Designing an antibody Fv against a Bacillota DUF3006 protein

A histidine, set in a short loop just after two lysines, was the most distinctive residue of this site on a DUF3006 domain-containing protein from Bacillota. All structures and binding changes here were computed, not measured in the lab.

Target: MKAVIDRWEGEYAVLDIQGKIANIKKDQIPPDAREGDVLVKKHGQWMVDRKSSEKIKQETDHLADELWED

Starting Fv: VH: QVQLQQPGAELVQPGTSVRLSCKASGYTFTNYDMHWVKQRPGQGLEWIGEIEPPFGIANYNEKFKTKATLTVDKSSSTAYMQLSSLTSEDSAVYYCTRNLLNSWVLPYWGQGTLVTVSA VL: DIQMTQSPASLSASVGETVTITCRASGNIGKYVAWYQQKQGKSPQLLVYNANTLADGVPSRFSGSESGTQYSLKINSLQPEDFGSYYCQHYDEAPLTFGSGTKLELK

Modelled complex:
Amino acid sequence: MKAVIDRWEGEYAVLDIQGKIANIKKDQIPPDAREGDVLVKKHGQWMVDRKSSEKIKQETDHLADELWED
Amino acid sequence: QVQLQQPGAELVQPGTSVRLSCKASGYTFTNYDMHWVKQRPGQGLEWIGEIEPPFGIANYNEKFKTKATLTVDKSSSTAYMQLSSLTSEDSAVYYCTRNLLNSWVLPYWGQGTLVTVSA
Amino acid sequence: DIQMTQSPASLSASVGETVTITCRASGNIGKYVAWYQQKQGKSPQLLVYNANTLADGVPSRFSGSESGTQYSLKINSLQPEDFGSYYCQHYDEAPLTFGSGTKLELK
Repeated sequence: MKAVIDRWEGEYAVLDIQGKIANIKKDQIPPDAREGDVLVKKHGQWMVDRKSSEKIKQETDHLADELWED
Repeated sequence: QVQLQQPGAELVQPGTSVRLSCKASGYTFTNYDMHWVKQRPGQGLEWIGEIEPPFGIANYNEKFKTKATLTVDKSSSTAYMQLSSLTSEDSAVYYCTRNLLNSWVLPYWGQGTLVTVSA
Repeated sequence: DIQMTQSPASLSASVGETVTITCRASGNIGKYVAWYQQKQGKSPQLLVYNANTLADGVPSRFSGSESGTQYSLKINSLQPEDFGSYYCQHYDEAPLTFGSGTKLELK
């Protein structure tokens, strides 16, 4: 199961899990996680899925580069 | 003291559905996930899935994705599992079990409900 | 999915003997292994987690270990209450999977 960190609200992270919104306490989220990161649950803990998070960033950077070229 | 209360038995007919209950007490229900495990007589244990009570999102073992539906009622601190289209293969003991905080370790188990699907 | 291959399926032993039950994981699962005891007609009870950490209240005659993808449960000096079934379980990733079990019987 994968989730995306949509935003921070006070003591909660707002996660998008397959199009549904879930509010998870910050202390259950890895301290190195940032908005837009992809999380995966391993051994019962939410962890940053570095590979998926980097893929999303690369796709965003590619779109920005296309705008500059045009 | 953490307790998970399950009915002892359910006798059901083939082709019907049944909803099994697991009433939790002794902890804050929305802080932990609820897991469900199947055990057929003389056989091993199979993980069915887990459900996260704050948002009701379930994670299923693919084997059970069309057989089982997990839900929660936060107001009564009760987890439910519905089994659909019952066959003799569904005759088993079904346990609810609660994890440790931020872990899939399962230290707390209900007594189990024996489901018997009879012709 | 990760499979847990448990052996032996059954084991006969006497009170006071030492026994070892093993599980082999089909992939790399680190320390994320638990062991459960189940007595006839009862729910499983957690014995060990994180491969080698005893759960609260579990006697020190139980111990867990790991080597590569092989995990072991050792019971020193068996007591009458130790007879029953034992299951390993991995919990590194979903689905969680259990070994097929070991029935420990009085010789």

Numbering is sequential along each chain, and binder residues are labelled heavy or light. Initially, heavy W104 and light Y32, Y91 and D92 surrounded that histidine, target H43. Heavy D33, E50 and E52 formed salt bridges with target K41, as did light D92 and E93 with target K42. Each candidate was made from the parent, the best design so far.

1. The mutations were L to M at heavy position 101, which grazed target Q28, and Y to P at light position 91, which rested against target H43. Relative to the parent, this made a far poorer predicted binder. No reliable pose emerged, though proline may have both removed support for the histidine and distorted the binder's loop.

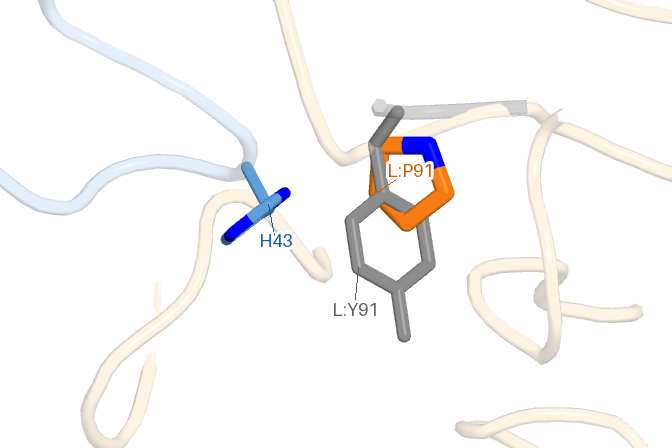
Y to P at light position 91 beside target H43, overlaid on the parent's pose (old side chain gray, new orange, target blue). These views use one predicted model apiece and draw its polar contacts as dashes; the discussion ignores those that don't recur across predictions.

2. This candidate combined F to G at heavy position 55, A to Y at heavy 58 and Y to T at light 32. The phenylalanine had covered target A22 and I24, the alanine had no stable partner, and the tyrosine had hydrogen-bonded to target H43. The variant was predicted to bind less tightly. Glycine gained a backbone hydrogen bond with target N23 and threonine still touched H43, but heavy N102 lost its bond to target Q45. Losing two aromatic contacts may have outweighed the gains.

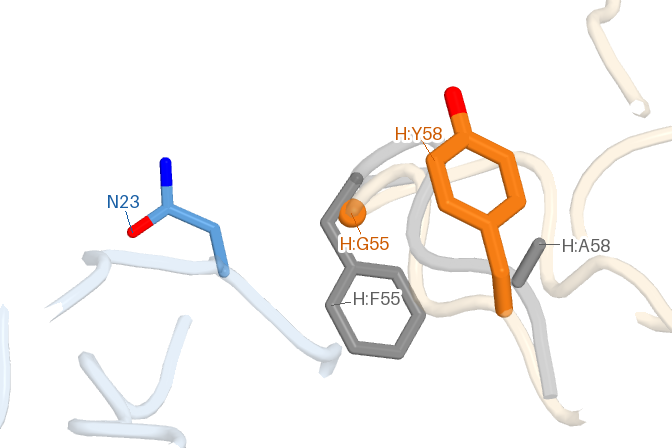
F to G at heavy position 55 and A to Y at 58, with target N23.

3. The mutations were F to L at heavy position 55, W to R at heavy 104 and Y to F at light 91. The old rings had met target A22 and I24, K41 through G44, and H43, respectively. Predicted binding was severely impaired, and the complex could not be placed reliably. Arginine beside two target lysines was a plausible but unisolated cause.

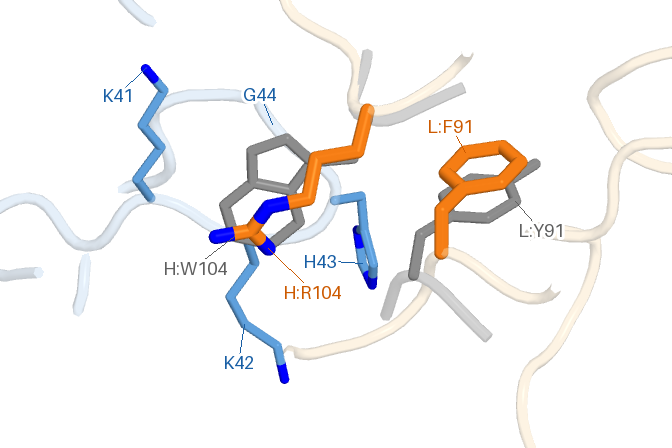
W to R at heavy position 104 and Y to F at light 91, with target K41 through G44.

4. E to G at heavy position 50 replaced a salt-bridge partner of target K41, while Y to W at light 32 replaced a hydrogen-bond partner of target H43. The computed verdict was inconsequential, and the parent stayed. Both bonds disappeared, but tryptophan still lay against H43 and light Y91 gained a backbone bond to it, perhaps compensating.

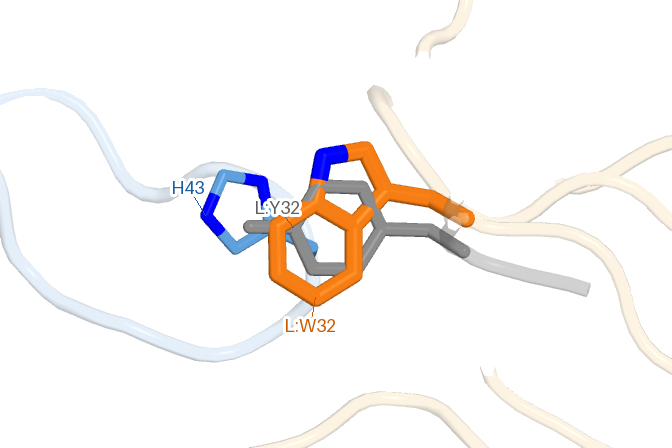
Y to W at light position 32, with target H43.

5. The heavy chain took D to N at position 33, N to F at 59 and L to E at 101. The old residues had bridged to target K41, touched M1 and brushed Q28, respectively. With these applied, predicted binding went up, making this the new parent. Heavy F59 reached target M1, I17 and W46, while heavy N33 only grazed K41 and heavy E101 had no lasting contact. Heavy F55 shifted toward target Y12. Covering the hydrophobic patch around I17 probably outweighed the lost salt bridge, though no mutation was tested alone.

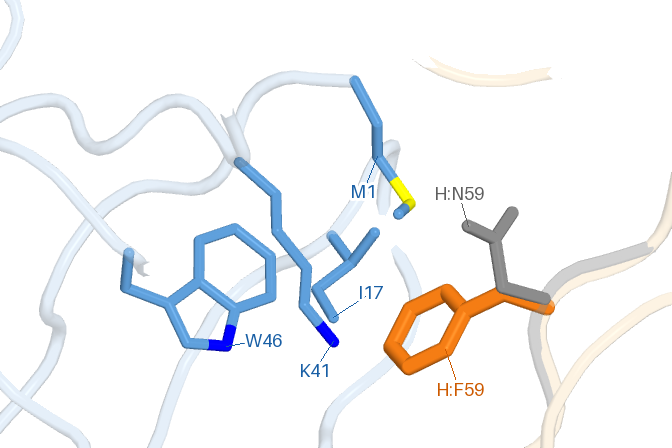
N to F at heavy position 59, with target M1, I17, K41 and W46.

6. E to V at heavy position 52 replaced another partner of target K41, alongside S to Q at heavy 103, which skimmed target H43 and G44. The predicted change in binding was a decrease. Glutamine stayed peripheral and valine found no stable contact, so a salt bridge was apparently lost with nothing in return.

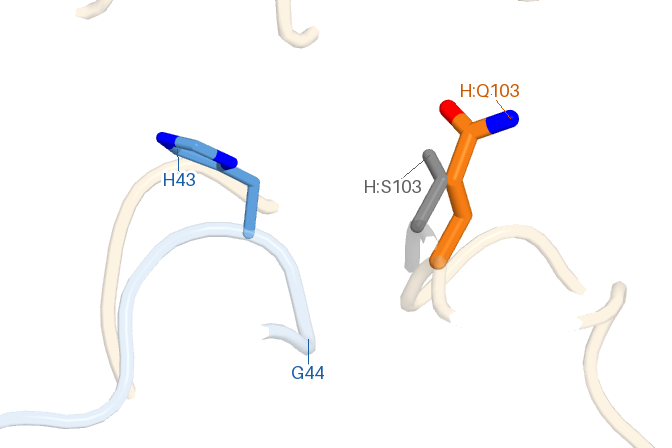
S to Q at heavy position 103, with target H43 and G44.

7. This candidate carried F to Y at heavy position 55, Y to K at light 91 and E to Q at light 93. Their target partners had been Y12 and N23, H43, and K42, respectively. It was a poorer predicted binder than the parent. Heavy Y55 hydrogen-bonded to the target N23 backbone, but both new light residues nearly lost contact, suggesting that the weakened hold on K42 and H43 mattered more.

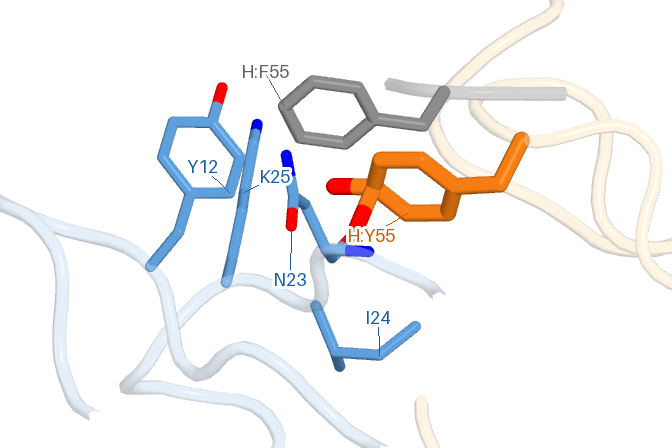
F to Y at heavy position 55, with target Y12, N23, I24 and K25.

8. The heavy mutations were E to A at position 50, F to D at 59 and N to T at 102. The old residues had engaged target K41, the M1/I17/W46 patch, and Q45, respectively. The variant was expected to bind less tightly. The pose shifted, the salt bridge vanished and aspartate retained only M1, while threonine kept the backbone bond to Q45. Since candidate 4 had tolerated losing heavy E50, the uncovered patch seemed the likelier cause.

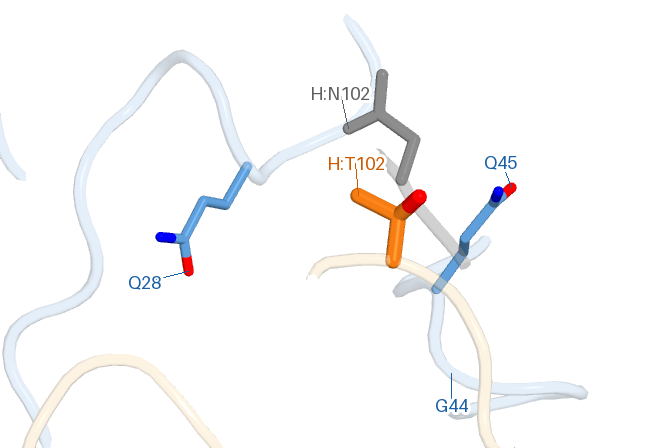
N to T at heavy position 102, with target Q28, G44 and Q45.

9. E to M at heavy position 52, which bridged to target K41, came with F to S at heavy 55, which touched target Y12 and N23. Modelled binding was improved, and both mutations were carried forward. Methionine settled against target I17 and I24, serine met A22, and heavy I57 gained target I17 and K20. Unlike valine, the longer methionine may have repaid the lost salt bridge with hydrophobic contact.

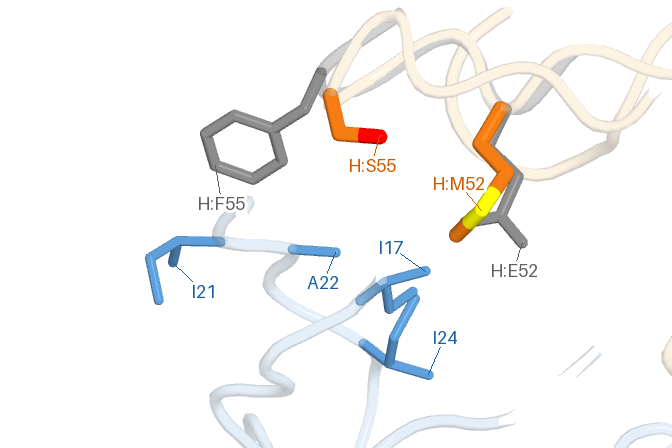
E to M at heavy position 52 and F to S at 55, with target I17, I21, A22 and I24.

10. The mutations were E to D at heavy position 50, A to N at heavy 58 and Y to S at light 91. Glutamate had paired with target K41, alanine had no regular partner, and tyrosine had flanked target H43. The computed verdict was strongly detrimental. Without a dependable pose, contacts could not explain it, although serine would offer the histidine much less surface.

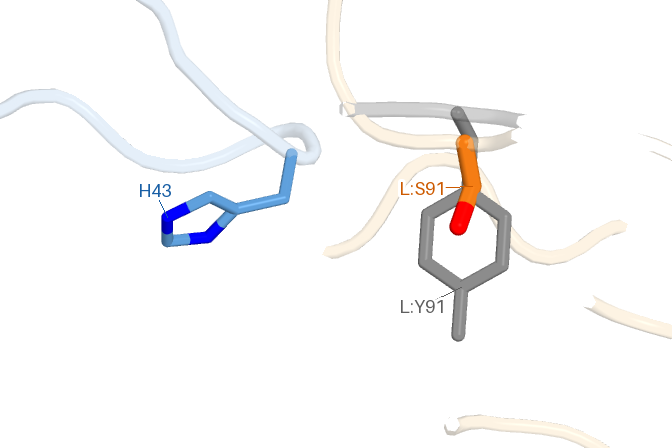
Y to S at light position 91, with target H43.

11. F to E at heavy position 59 and Y to D at light 32 replaced rings lying against target M1 and I17, and against H43, respectively. With these applied, predicted binding fell sharply. The acids hydrogen-bonded to the M1 backbone and H43, but the pose moved, and heavy W104 and light A94 lost target M1. The new bonds probably could not offset the cost of burying charges.

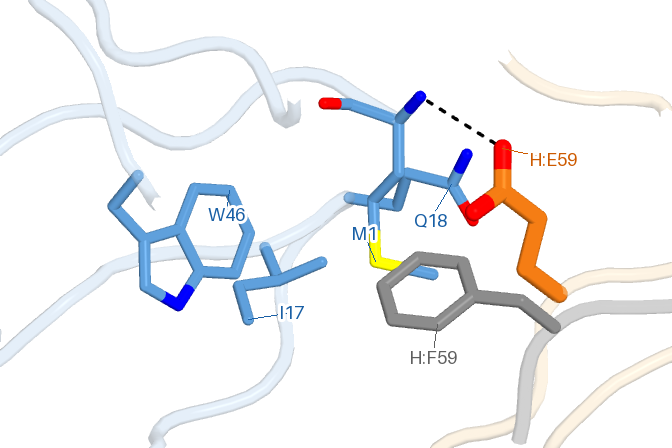
F to E at heavy position 59, with target M1, I17, Q18 and W46.

12. This candidate had I to P at heavy position 57, F to Y at heavy 59 and D to P at light 92. Isoleucine had touched target I17 and K20, phenylalanine M1 and I17, and aspartate K42 and the H43 backbone. The predicted change in binding was a large decrease, with no trustworthy pose. Proline lacks a backbone NH and restricts loop shape, so either proline could have been responsible.

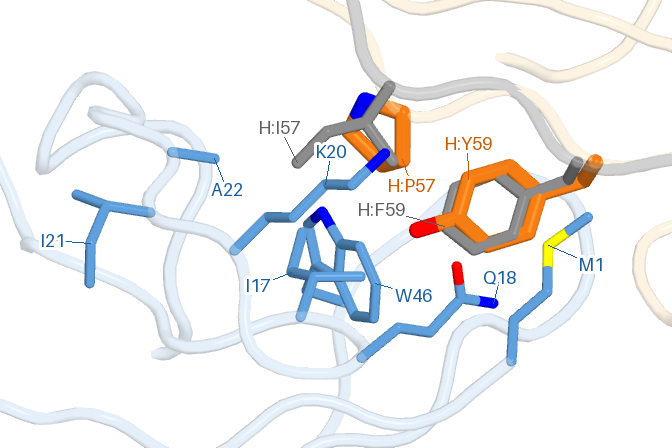
I to P at heavy position 57 and F to Y at 59, with target residues including M1, I17, K20 and W46.

13. I to G at heavy position 57, which contacted target I17 and K20, accompanied W to F at heavy 104, which spanned target M1 and K41 through G44. Together they made a far poorer predicted binder than the parent. The pose was uncertain, but both smaller residues presumably left target surface uncovered.

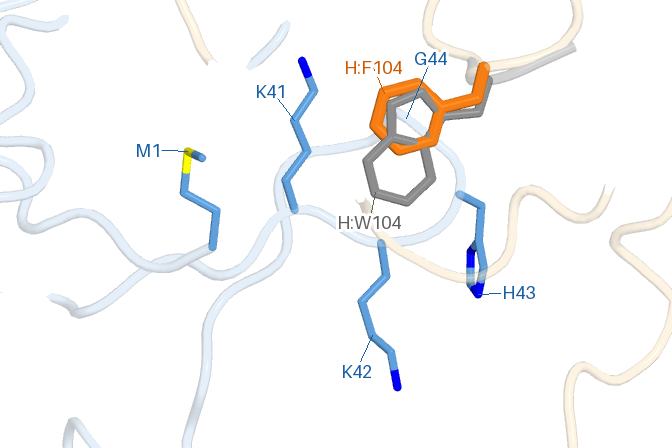
W to F at heavy position 104, with target M1 and K41 through G44.

14. The heavy chain took P to A at position 54, S to F at 55 and N to A at 102. Proline had no consistent contact, serine had touched target A22, and the asparagine backbone had bonded to target Q45. The variant was predicted to bind more tightly and became the parent. The restored ring covered target A22, N23 and I24, the Q45 bond survived, and the heavy A58 backbone bonded to target Q18. Removing proline may have let the loop settle closer.

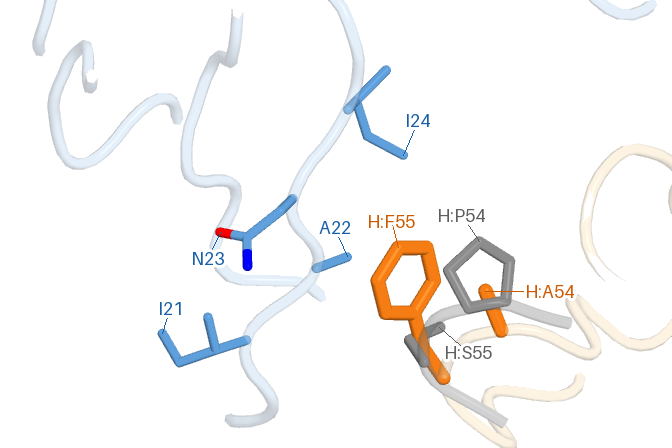
P to A at heavy position 54 and S to F at 55, with target I21 through I24.

15. The mutations were I to F at heavy position 57, next to target I17 and K20, and F to S at heavy 59, over target M1, I17 and W46. Predicted binding was greatly impaired. Heavy F57 added target I21 and A22, but serine kept only M1. Heavy W47 and E50 lost target M1, and heavy M52 lost I17. A ring at heavy 57 apparently could not substitute for one at 59.

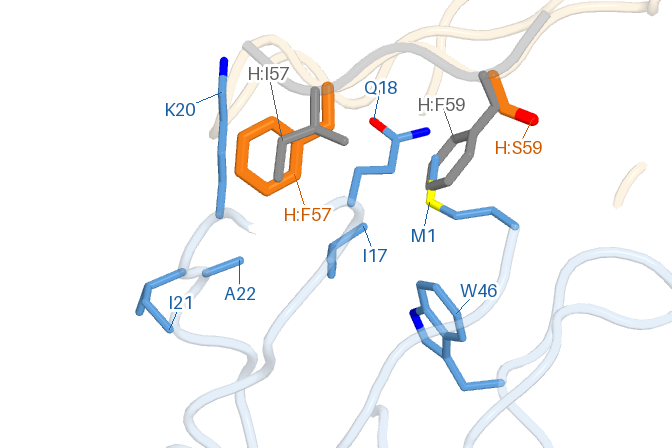
I to F at heavy position 57 and F to S at 59, with target residues including M1, I17, A22 and W46.

Candidate 14 was the best overall, with a confidently modelled interface and far better predicted binding than the start. It accumulated candidates 5 and 9, with heavy F55 restored and the light chain unchanged.

Final Fv: VH: QVQLQQPGAELVQPGTSVRLSCKASGYTFTNYNMHWVKQRPGQGLEWIGEIMPAFGIAFYNEKFKTKATLTVDKSSSTAYMQLSSLTSEDSAVYYCTRNLEASWVLPYWGQGTLVTVSA VL: DIQMTQSPASLSASVGETVTITCRASGNIGKYVAWYQQKQGKSPQLLVYNANTLADGVPSRFSGSESGTQYSLKINSLQPEDFGSYYCQHYDEAPLTFGSGTKLELK

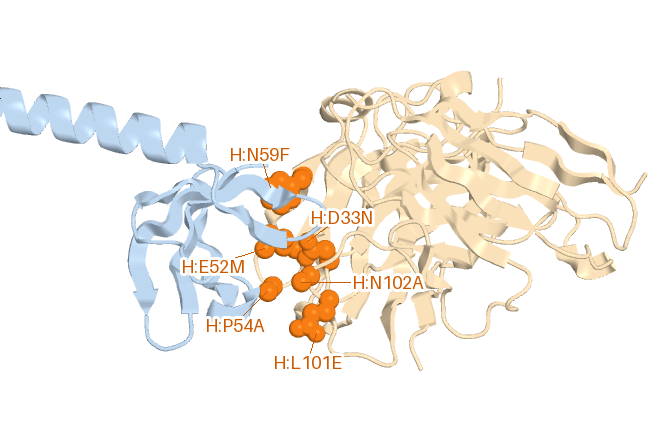
The final complex, target pale blue and binder pale orange, with side chains that differ from the start as orange spheres.

The predictions favored a binder that held the histidine loop while covering the neighboring hydrophobic surface. At the loop, that meant aromatic heavy W104 and light Y32 and Y91 around target H43, with acidic light D92 and E93 facing K42. Tryptophan also appeared acceptable at light 32. Target K41 did not need its whole original acid cluster, of which heavy E50 remained.

On the hydrophobic side, they favored phenylalanine at heavy 59 over target M1, I17 and W46, with heavy M52 and I57 supplying aliphatic contact to I17. Phenylalanine suited heavy 55, although serine was workable alongside heavy M52. Heavy 102 bonded through its backbone, so alanine sufficed.

The predictions disfavored acidic or small residues at heavy 59, replacing heavy W104 or light Y91, and prolines at contact positions. Because mutations always came in groups, these preferences remain inferences.